Nanobody design against a bacterial HMA domain-containing protein

The target was an HMA domain-containing protein from a Gammaproteobacteria bacterium.

Target sequence: MNMVQVYISETLNANRLRDVKDMMLTIPHVHNVEFNDKLPHDMLVEFDANYNVPISIVKKLENEGIHLDIISA

Starting nanobody, numbered sequentially along the chain: QVQLQESGGGLVQAGGSLRLSCAASGSSISRYLVGWYRQAPGKQRELVAVIVRAVPFYADSVKGRFTISRDNAKNTVYLQMDSLRPEDTAVYYCNAVPLRGGGKEYWGQGTQVTVSS

Predicted complex (target, then binder):
């Protein structure tokens, strides 16, 4: 099991944050997705370490025009 | 379009070390998400490691033994393999996926790693 912290550059409203969370949960081998209540730019994704989930996260968000950084593993 | 060339494979005894290189040409490696995969005979290709910017991610079977790194000045991604085991025997491929746009992923031709007991 692995975790990644993703920083989202845009300020997203509550509906859009929910859409992003749902989109991340559609990625195969993702087990959990959380946003920080106080800092809604930070997303934590838990996934199966044996699959290249970080690539899928980046491509899905980029396809939606959302800019991101990977902060930690 | 990027071309990828792996090198550094060979025969090594268990417990030994190897360093693989993935040299990119035709484009800057910094425009890609780069990873290493491996395929043993009769098995499916499996993820080994991926580096996203400067952040590495590892498959469970190699965590603590392998280290992925990137040198943008040399346009090369490395896989340092320590404490090698016979089950690490495989052809190792590097893979590049564009950070932006919908382009296809690119693969190297592979380098053989054989670990004898």
């Amino acid at each position: 099991m692995n975790m990644v912290q993703v920083y989202i550059s845009e300020t997203l409203n509550a509906n859009r944050l929910r859409d992003v969370k749902d989109m991340m949960l559609t990625i195969p081998h993702v087990h959990n997705v959380e946003f920080n209540d106080k800092l809604p730019h930070d997303m934590l994704v838990e996934f199966d370490a044996n699959y290249n989930v970080p690539i899928s996260i980046v491509k899905k968000l980029e396809n939606e025009g959302i800019h991101l950084d990977i902060i930690s593993a | 379009q990027v071309q990828l060339q792996e090198s550094g494979g060979g025969l090594v005894q268990a417990g030994g070390s190897l360093r693989l290189s993935c040299a990119a040409s035709g484009s800057s490696i910094s425009r890609y998400l780069v990873g290493w995969y491996r395929q043993a005979p009769g098995k499916q290709r499996e993820l080994v490691a991926v580096i996203v910017r400067a952040v590495p991610f590892y498959a469970d079977s190699v965590k603590g033994r392998f280290t992925i790194s990137r040198d943008n000045a040399k346009n090369t991604v490395y896989l340092q393999m320590d404490s090698l085991r016979p089950e690490d025997t495989a052809v190792y491929y590097c893979n590049a996926v564009p950070l932006r746009g919908g382009g296809k992923e690119y693969w190297g031709q592979g380098t053989q790693v054989t670990v004898s007991s």

No binding was measured, and all structures and outcomes described here are predictions.

The first step combined L33I in CDR1 with G103Q in CDR3. The binder's Leu33 lay against Ile55 and Val58 on a target helix, while Gly103 had no lasting contact. Following these mutations, predicted binding was enhanced, and the variant became the working design. Ile33 kept the same hydrophobic partners and Gln103 reached the target's Lys59. The binder's Gly101 and Gly102 gained backbone hydrogen bonds to Glu62 and Lys59, although its Arg100 lost a salt bridge to Glu62. CDR3 may have settled better against the helix, but neither mutation could be credited alone.

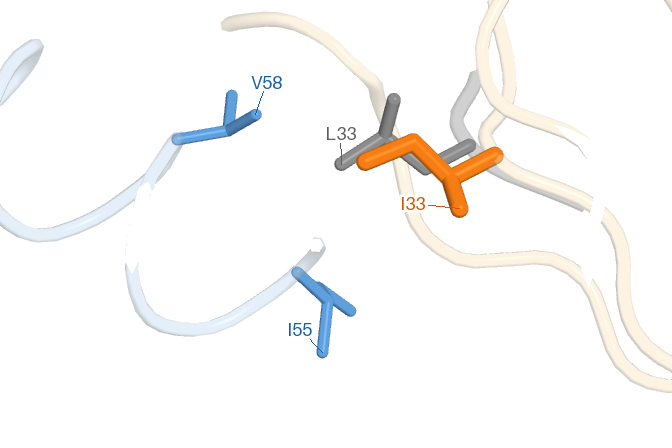
L33I beside target Ile55 and Val58, with the old side chain gray, the new one orange and target residues blue. Only one of the repeated predictions is pictured each time, with dashes for its possible hydrogen bonds; the text counts only contacts that most of the models share.

V50R replaced a CDR2 valine that rested against the target's Asn52. Under this variant, the modelled interaction was strongly disfavoured, and no reliable binding arrangement emerged. A long, charged side chain was probably hard to accommodate where a small nonpolar one had sat.

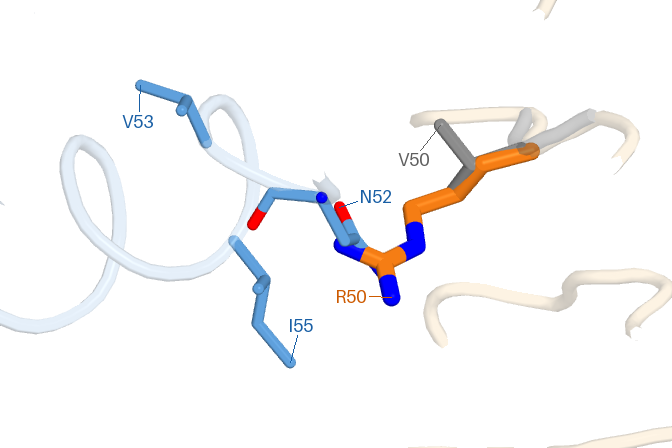
V50R overlaid on the earlier pose, with target Asn52, Val53 and Ile55.

G101L added a side chain to a CDR3 glycine whose backbone hydrogen-bonded to the target's Lys59 and Glu62. This pushed predicted binding sharply downward. Leu101 leaned on Glu62 without those bonds, and the binder's Gln103 left Lys59. Glycine's flexibility and lack of bulk likely let the backbone approach the helix.

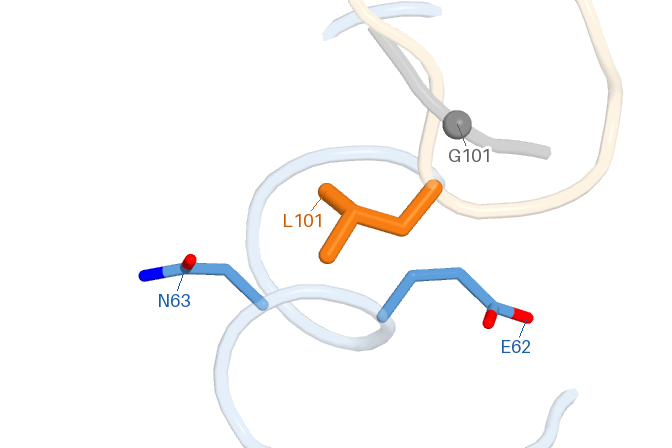
G101L with target Glu62 and Asn63.

F57W enlarged a CDR2 ring nestled among the target's Val4, Phe47, Pro54 and Ile70. The sequence containing it was predicted to bind far more loosely, and could not be placed on the target with confidence. The hydrophobic site apparently lacked room for tryptophan's double ring.

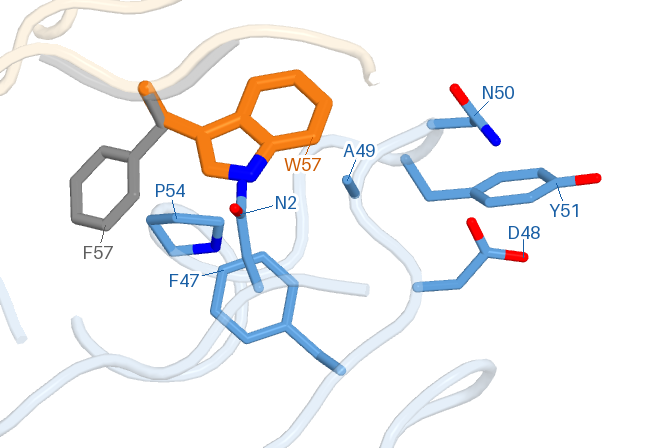
F57W overlaid on the earlier pose, near target Asn2, Phe47, Ala49 and Pro54.

I33M altered the CDR1 residue touching the target's Ile55 and Val58. Following this mutation, computed binding was reduced. Methionine reached the same partners, so the contacts did not explain the loss, though a compact, branched side chain may fit with less cost in flexibility.

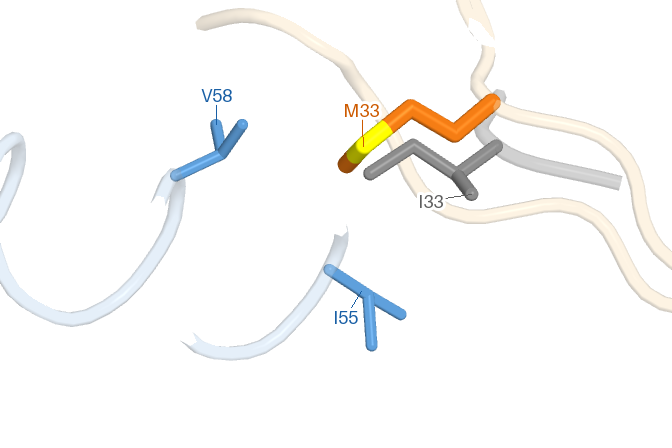
I33M with target Ile55 and Val58.

G102W replaced another CDR3 glycine, whose backbone hydrogen-bonded to the target's Lys59. Under this variant, the predicted interaction was heavily disfavoured. Trp102 only grazed the target's Asn63, and backbone bonds from the binder's Pro98, Gly101 and position 102 disappeared, along with Gln103's contact with Lys59. The bulky ring seemed to disturb the whole loop.

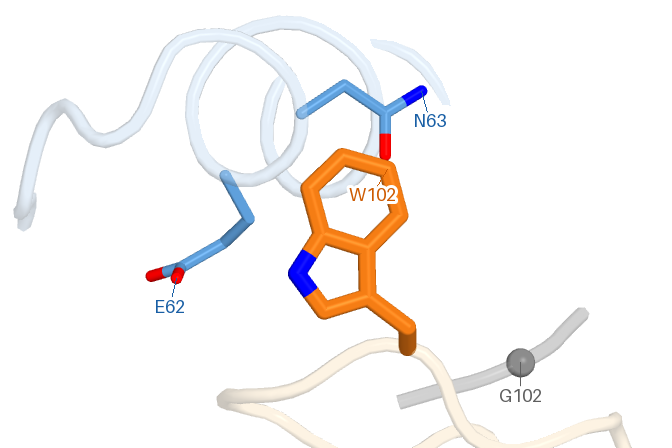
G102W with target Glu62 and Asn63.

Next came A54E in CDR2 and P98K in CDR3. Ala54 had no persistent contact, and Pro98's backbone bonded to the target's Lys59. Together they left predicted binding about where it was, and were not kept. Neither new side chain engaged the target. Positions 98 and 102 lost their bonds to Lys59, but the binder's Val97 and Leu99 met the helix and Arg100 regained Glu62, so gains and losses may have cancelled.

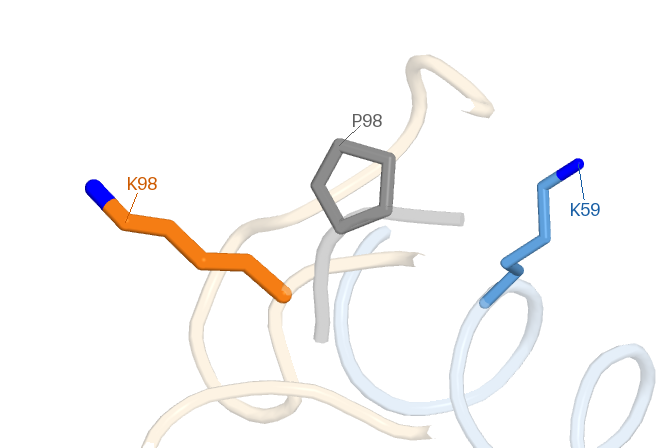
P98K with target Lys59.

P56T changed a CDR2 proline that made no regular contact with the target. The sequence containing it was predicted to bind much more tightly and became the working design. Thr56 made no regular contact either, but the binder shifted. Its Phe57 left the target's Val4 and Ile70 and gained Ala49, Ile33 gained Pro54, and Arg100 hydrogen-bonded to the backbone of Leu68. Removing proline's backbone constraint plausibly let the neighbouring Phe57 and the rest of the binder seat better.

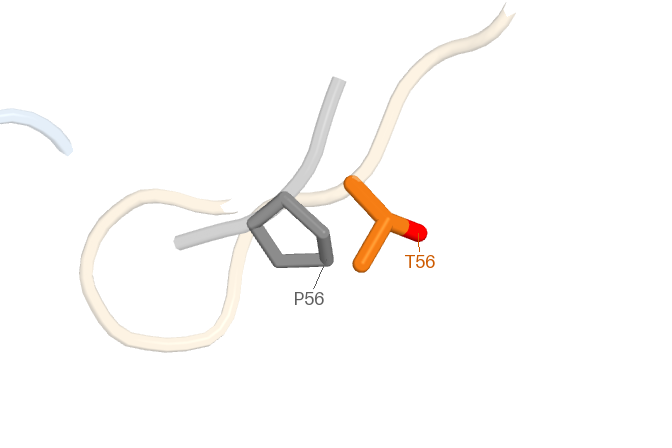
P56T, with no target residue close enough to be drawn.

R53K and R100K exchanged two arginines for lysines. Arg53 in CDR2 formed a salt bridge with the target's Asp69, while Arg100 paired with Glu62, lay against His67 and bonded to the Leu68 backbone. Following these mutations, predicted binding was essentially unaltered, and the working design stood. Lys53 kept the salt bridge, whereas Lys100 merely brushed the target. The binder's Gly101 gained a backbone bond to Glu62, perhaps offsetting that loss.

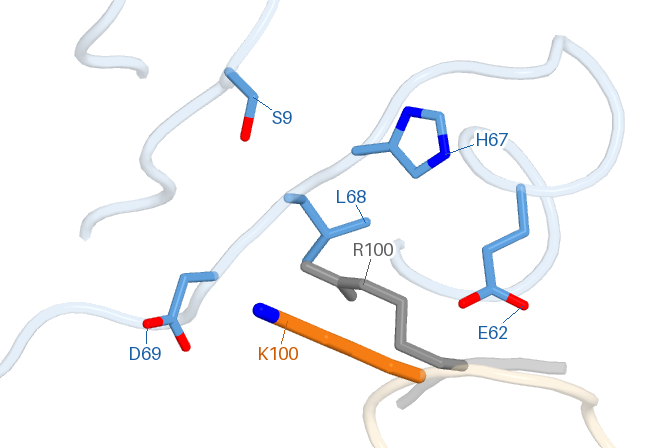
R100K with target Glu62, His67, Leu68 and Asp69.

Y58L in CDR2 came with Q103K. The binder's Tyr58 skimmed the target's Ala49, and Gln103 lay along Val58, Lys59 and Glu62. Under this variant, the modelled interaction was largely unaffected, and the pair was set aside. Leu58 stayed peripheral and Lys103 hydrogen-bonded to the target's Asn63, suggesting that both positions had some latitude.

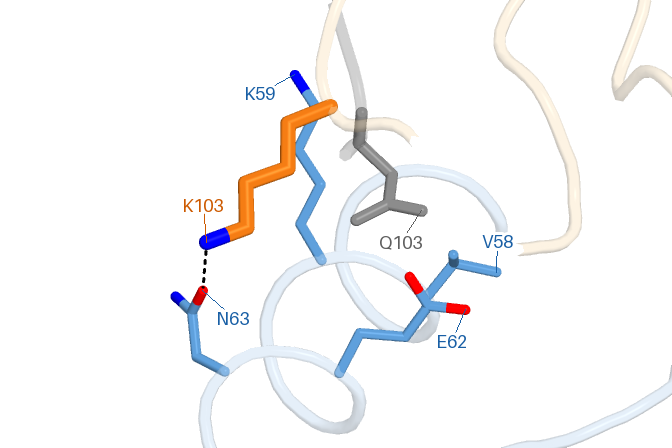
Q103K with target Val58, Lys59, Glu62 and Asn63.

F57P was paired with L99F in CDR3. Phe57 now sat among the target's Asn2, Phe47, Ala49 and Pro54, while Leu99 lightly touched Val58, Glu62 and Asp69. The pair drove predicted binding steeply downward. Phe99 rested on Val58, but Pro57 retained only Phe47, and the binder's Val55 lost Ile70. An underfilled site and a stiffened CDR2 were plausible causes, although L99F may have contributed.

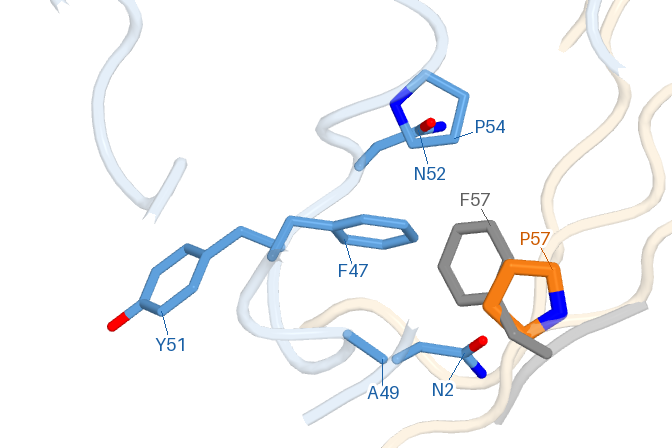
F57P with target Asn2, Phe47, Ala49 and Pro54.

F57Y and R100F added a hydroxyl to the ring beside the target's Phe47 and Pro54, and removed the arginine serving Glu62, His67 and Leu68. The sequence containing both was expected to bind far more loosely, with no trustworthy complex modelled. Either crowding by the hydroxyl or the loss of arginine's polar bonds could have been responsible.

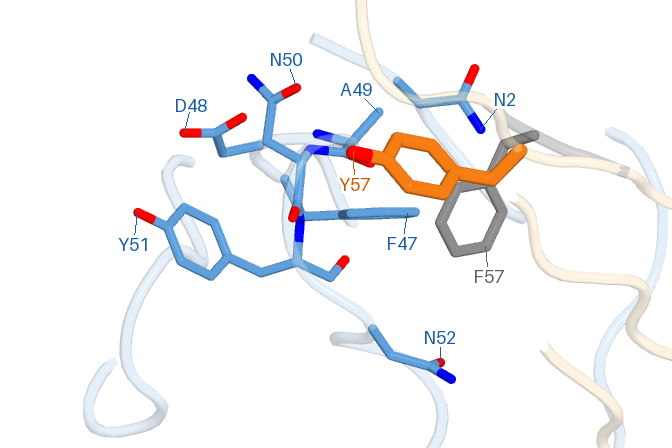
F57Y overlaid on the earlier pose, near target Asn2, Phe47, Ala49 and Asn52.

F57M and R100N changed the same two residues, with the same original partners. Following these mutations, predicted binding was reduced. Met57 kept the target's Phe47, Ala49 and Pro54 but lost Asn2, and Asn100 kept His67 and Leu68 without the salt bridge. The binder's Gly101 and Gly102 gained backbone bonds to Glu62. These partial imitations of the original contacts may explain why the drop was smaller than in the previous step.

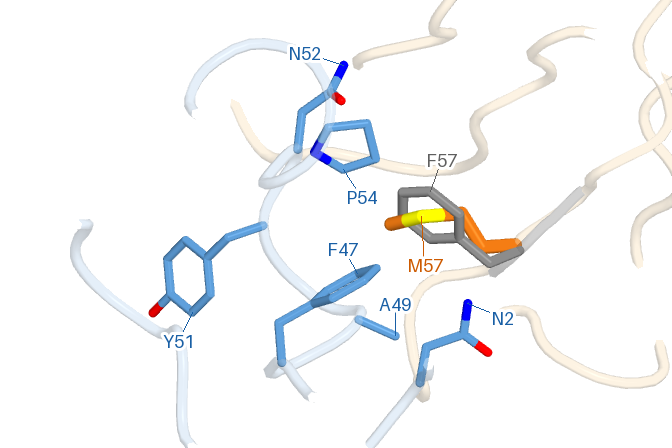
F57M with target Asn2, Phe47, Ala49 and Pro54.

F57W returned alongside Y58M, altering the ring beside the target's Phe47 and the tyrosine at the edge of Ala49. Under this variant, the computed interaction was strongly disfavoured, and no convincing pose was found. This matched the earlier result for F57W alone, making tryptophan's bulk the likelier cause.

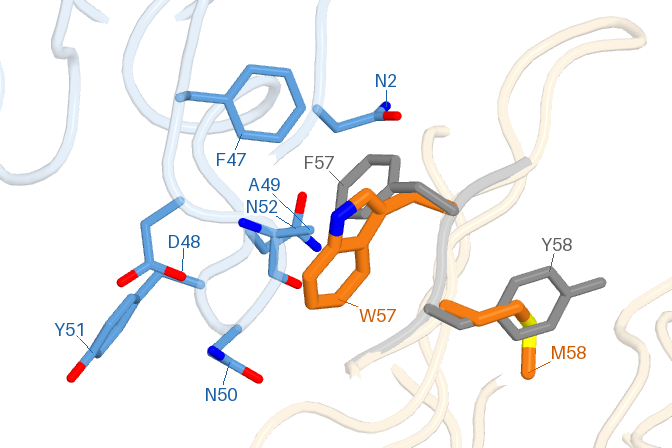
F57W and Y58M overlaid on the earlier pose, near target Asn2, Phe47, Ala49 and Asn50.

R53L with R100K replaced the arginines paired with the target's Asp69 and Glu62. This pushed predicted binding far downward. Both new residues made only glancing contact, and the binder moved, separating its Ile33 from Pro54 and its Phe57 from Ala49. Because R100K had been tolerated alongside Lys53, the comparison pointed to a need for positive charge opposite Asp69, at least with Lys100 present.

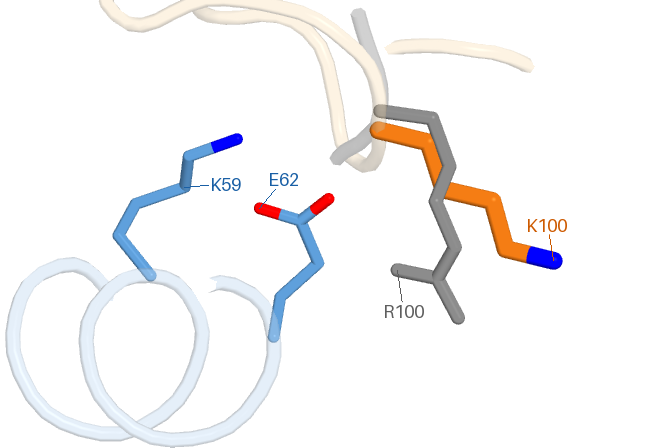
R100K with target Lys59 and Glu62, the old binder overlaid on the new pose.

R100Q and E105N neutralised two CDR3 residues, Arg100 facing the target's Glu62 and Glu105 in a salt bridge with Lys59. The sequence containing them was predicted to bind much more loosely. It docked differently, with Gln100 at the target's Ala73 and Asn105 at Met1. The complementary charges probably helped orient CDR3 on the helix, though their separate roles were unresolved.

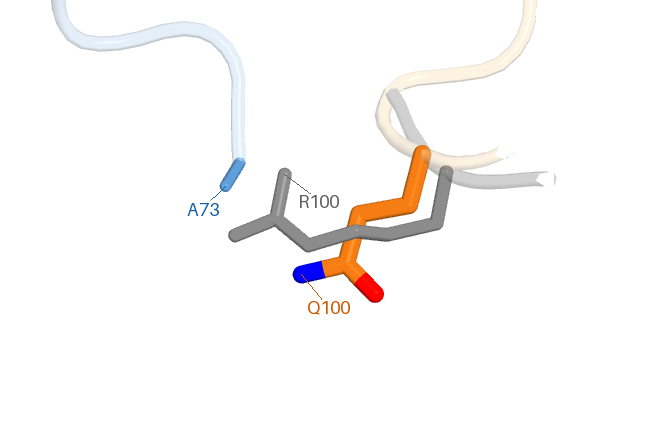
R100Q with target Ala73, the old binder overlaid on the new pose.

V50N put an amide in place of the binder's valine next to the target's Asn52. Following this mutation, predicted binding was greatly reduced, without a dependable pose. Asparagine is close to valine in size, so this result and V50R together suggested that the position needed nonpolar character.

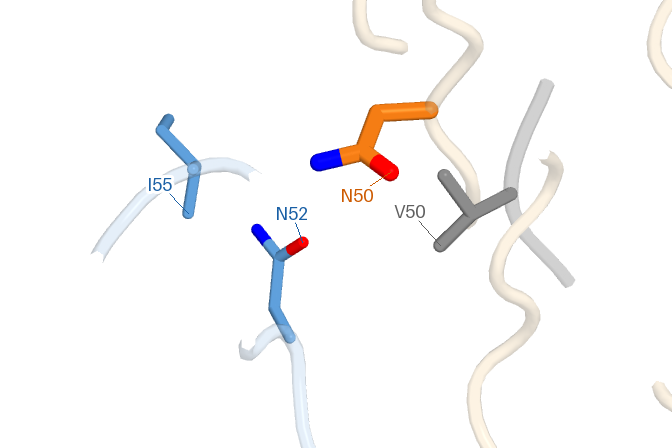
V50N with target Asn52 and Ile55.

R31N in CDR1 was combined with Q103G, which restored the starting glycine. Arg31 had no sustained contact, while Gln103 lay along the target's Val58, Lys59 and Glu62. Under this variant, the predicted interaction was favoured, and it became the working design. Asn31 stayed clear of the target and Gly103 only skirted the helix, but the binder's Gly101 and Gly102 both gained backbone bonds to Glu62. A more flexible loop may have helped, although the two mutations were not separated.

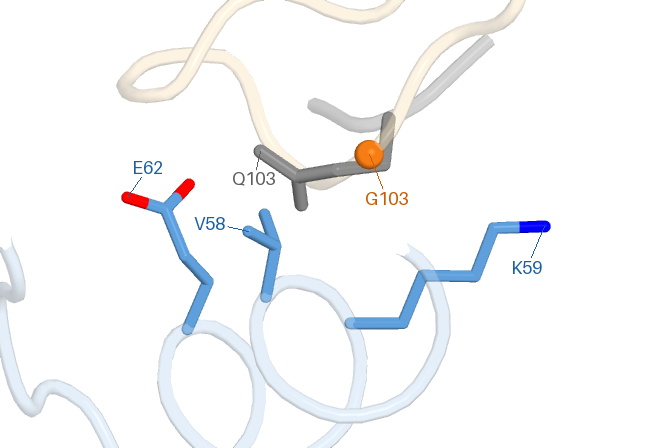
Q103G with target Val58, Lys59 and Glu62.

That variant was the best overall. It differed from the start by R31N, L33I and P56T, and was predicted to bind far better, with a confidently modelled interface.

Final sequence: QVQLQESGGGLVQAGGSLRLSCAASGSSISNYIVGWYRQAPGKQRELVAVIVRAVTFYADSVKGRFTISRDNAKNTVYLQMDSLRPEDTAVYYCNAVPLRGGGKEYWGQGTQVTVSS

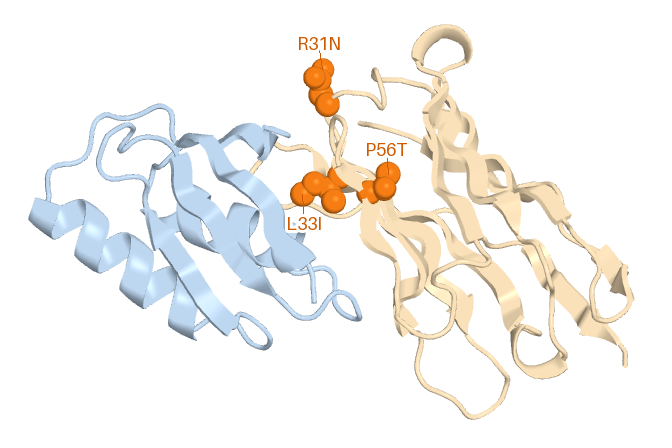
The final complex, with the target pale blue, the binder pale orange and side chains that differ from the start as orange spheres.

The predictions favoured a binder with closely fitted nonpolar side chains: Phe57 against the target's Phe47, Ala49 and Pro54, Ile33 on Pro54 and Ile55, and Val50 beside Asn52. The binder's Val97 covered Ile55, and its Val52 and Val55 covered Ile70. Framework residues Tyr37, Leu47 and Asp60 held the target loop from Asn50 to Asn52, though they were never varied.

Around this core, the models favoured a positive residue at binder position 53 facing Asp69, and retained Glu105 facing Lys59. Arg100 ended up against His67 and the Leu68 backbone, and its salt bridge to Glu62 appeared dispensable. Glycines at 101 and 102 let the backbone bond to Glu62, and threonine was much preferred to proline at 56 despite making no steady contact itself. The changes to avoid, on these predictions, were tryptophan at 57, polar or charged residues at 50, methionine at 33 and bulky side chains at 101 or 102. Every other replacement of Phe57 also fared worse, though each came with a second mutation.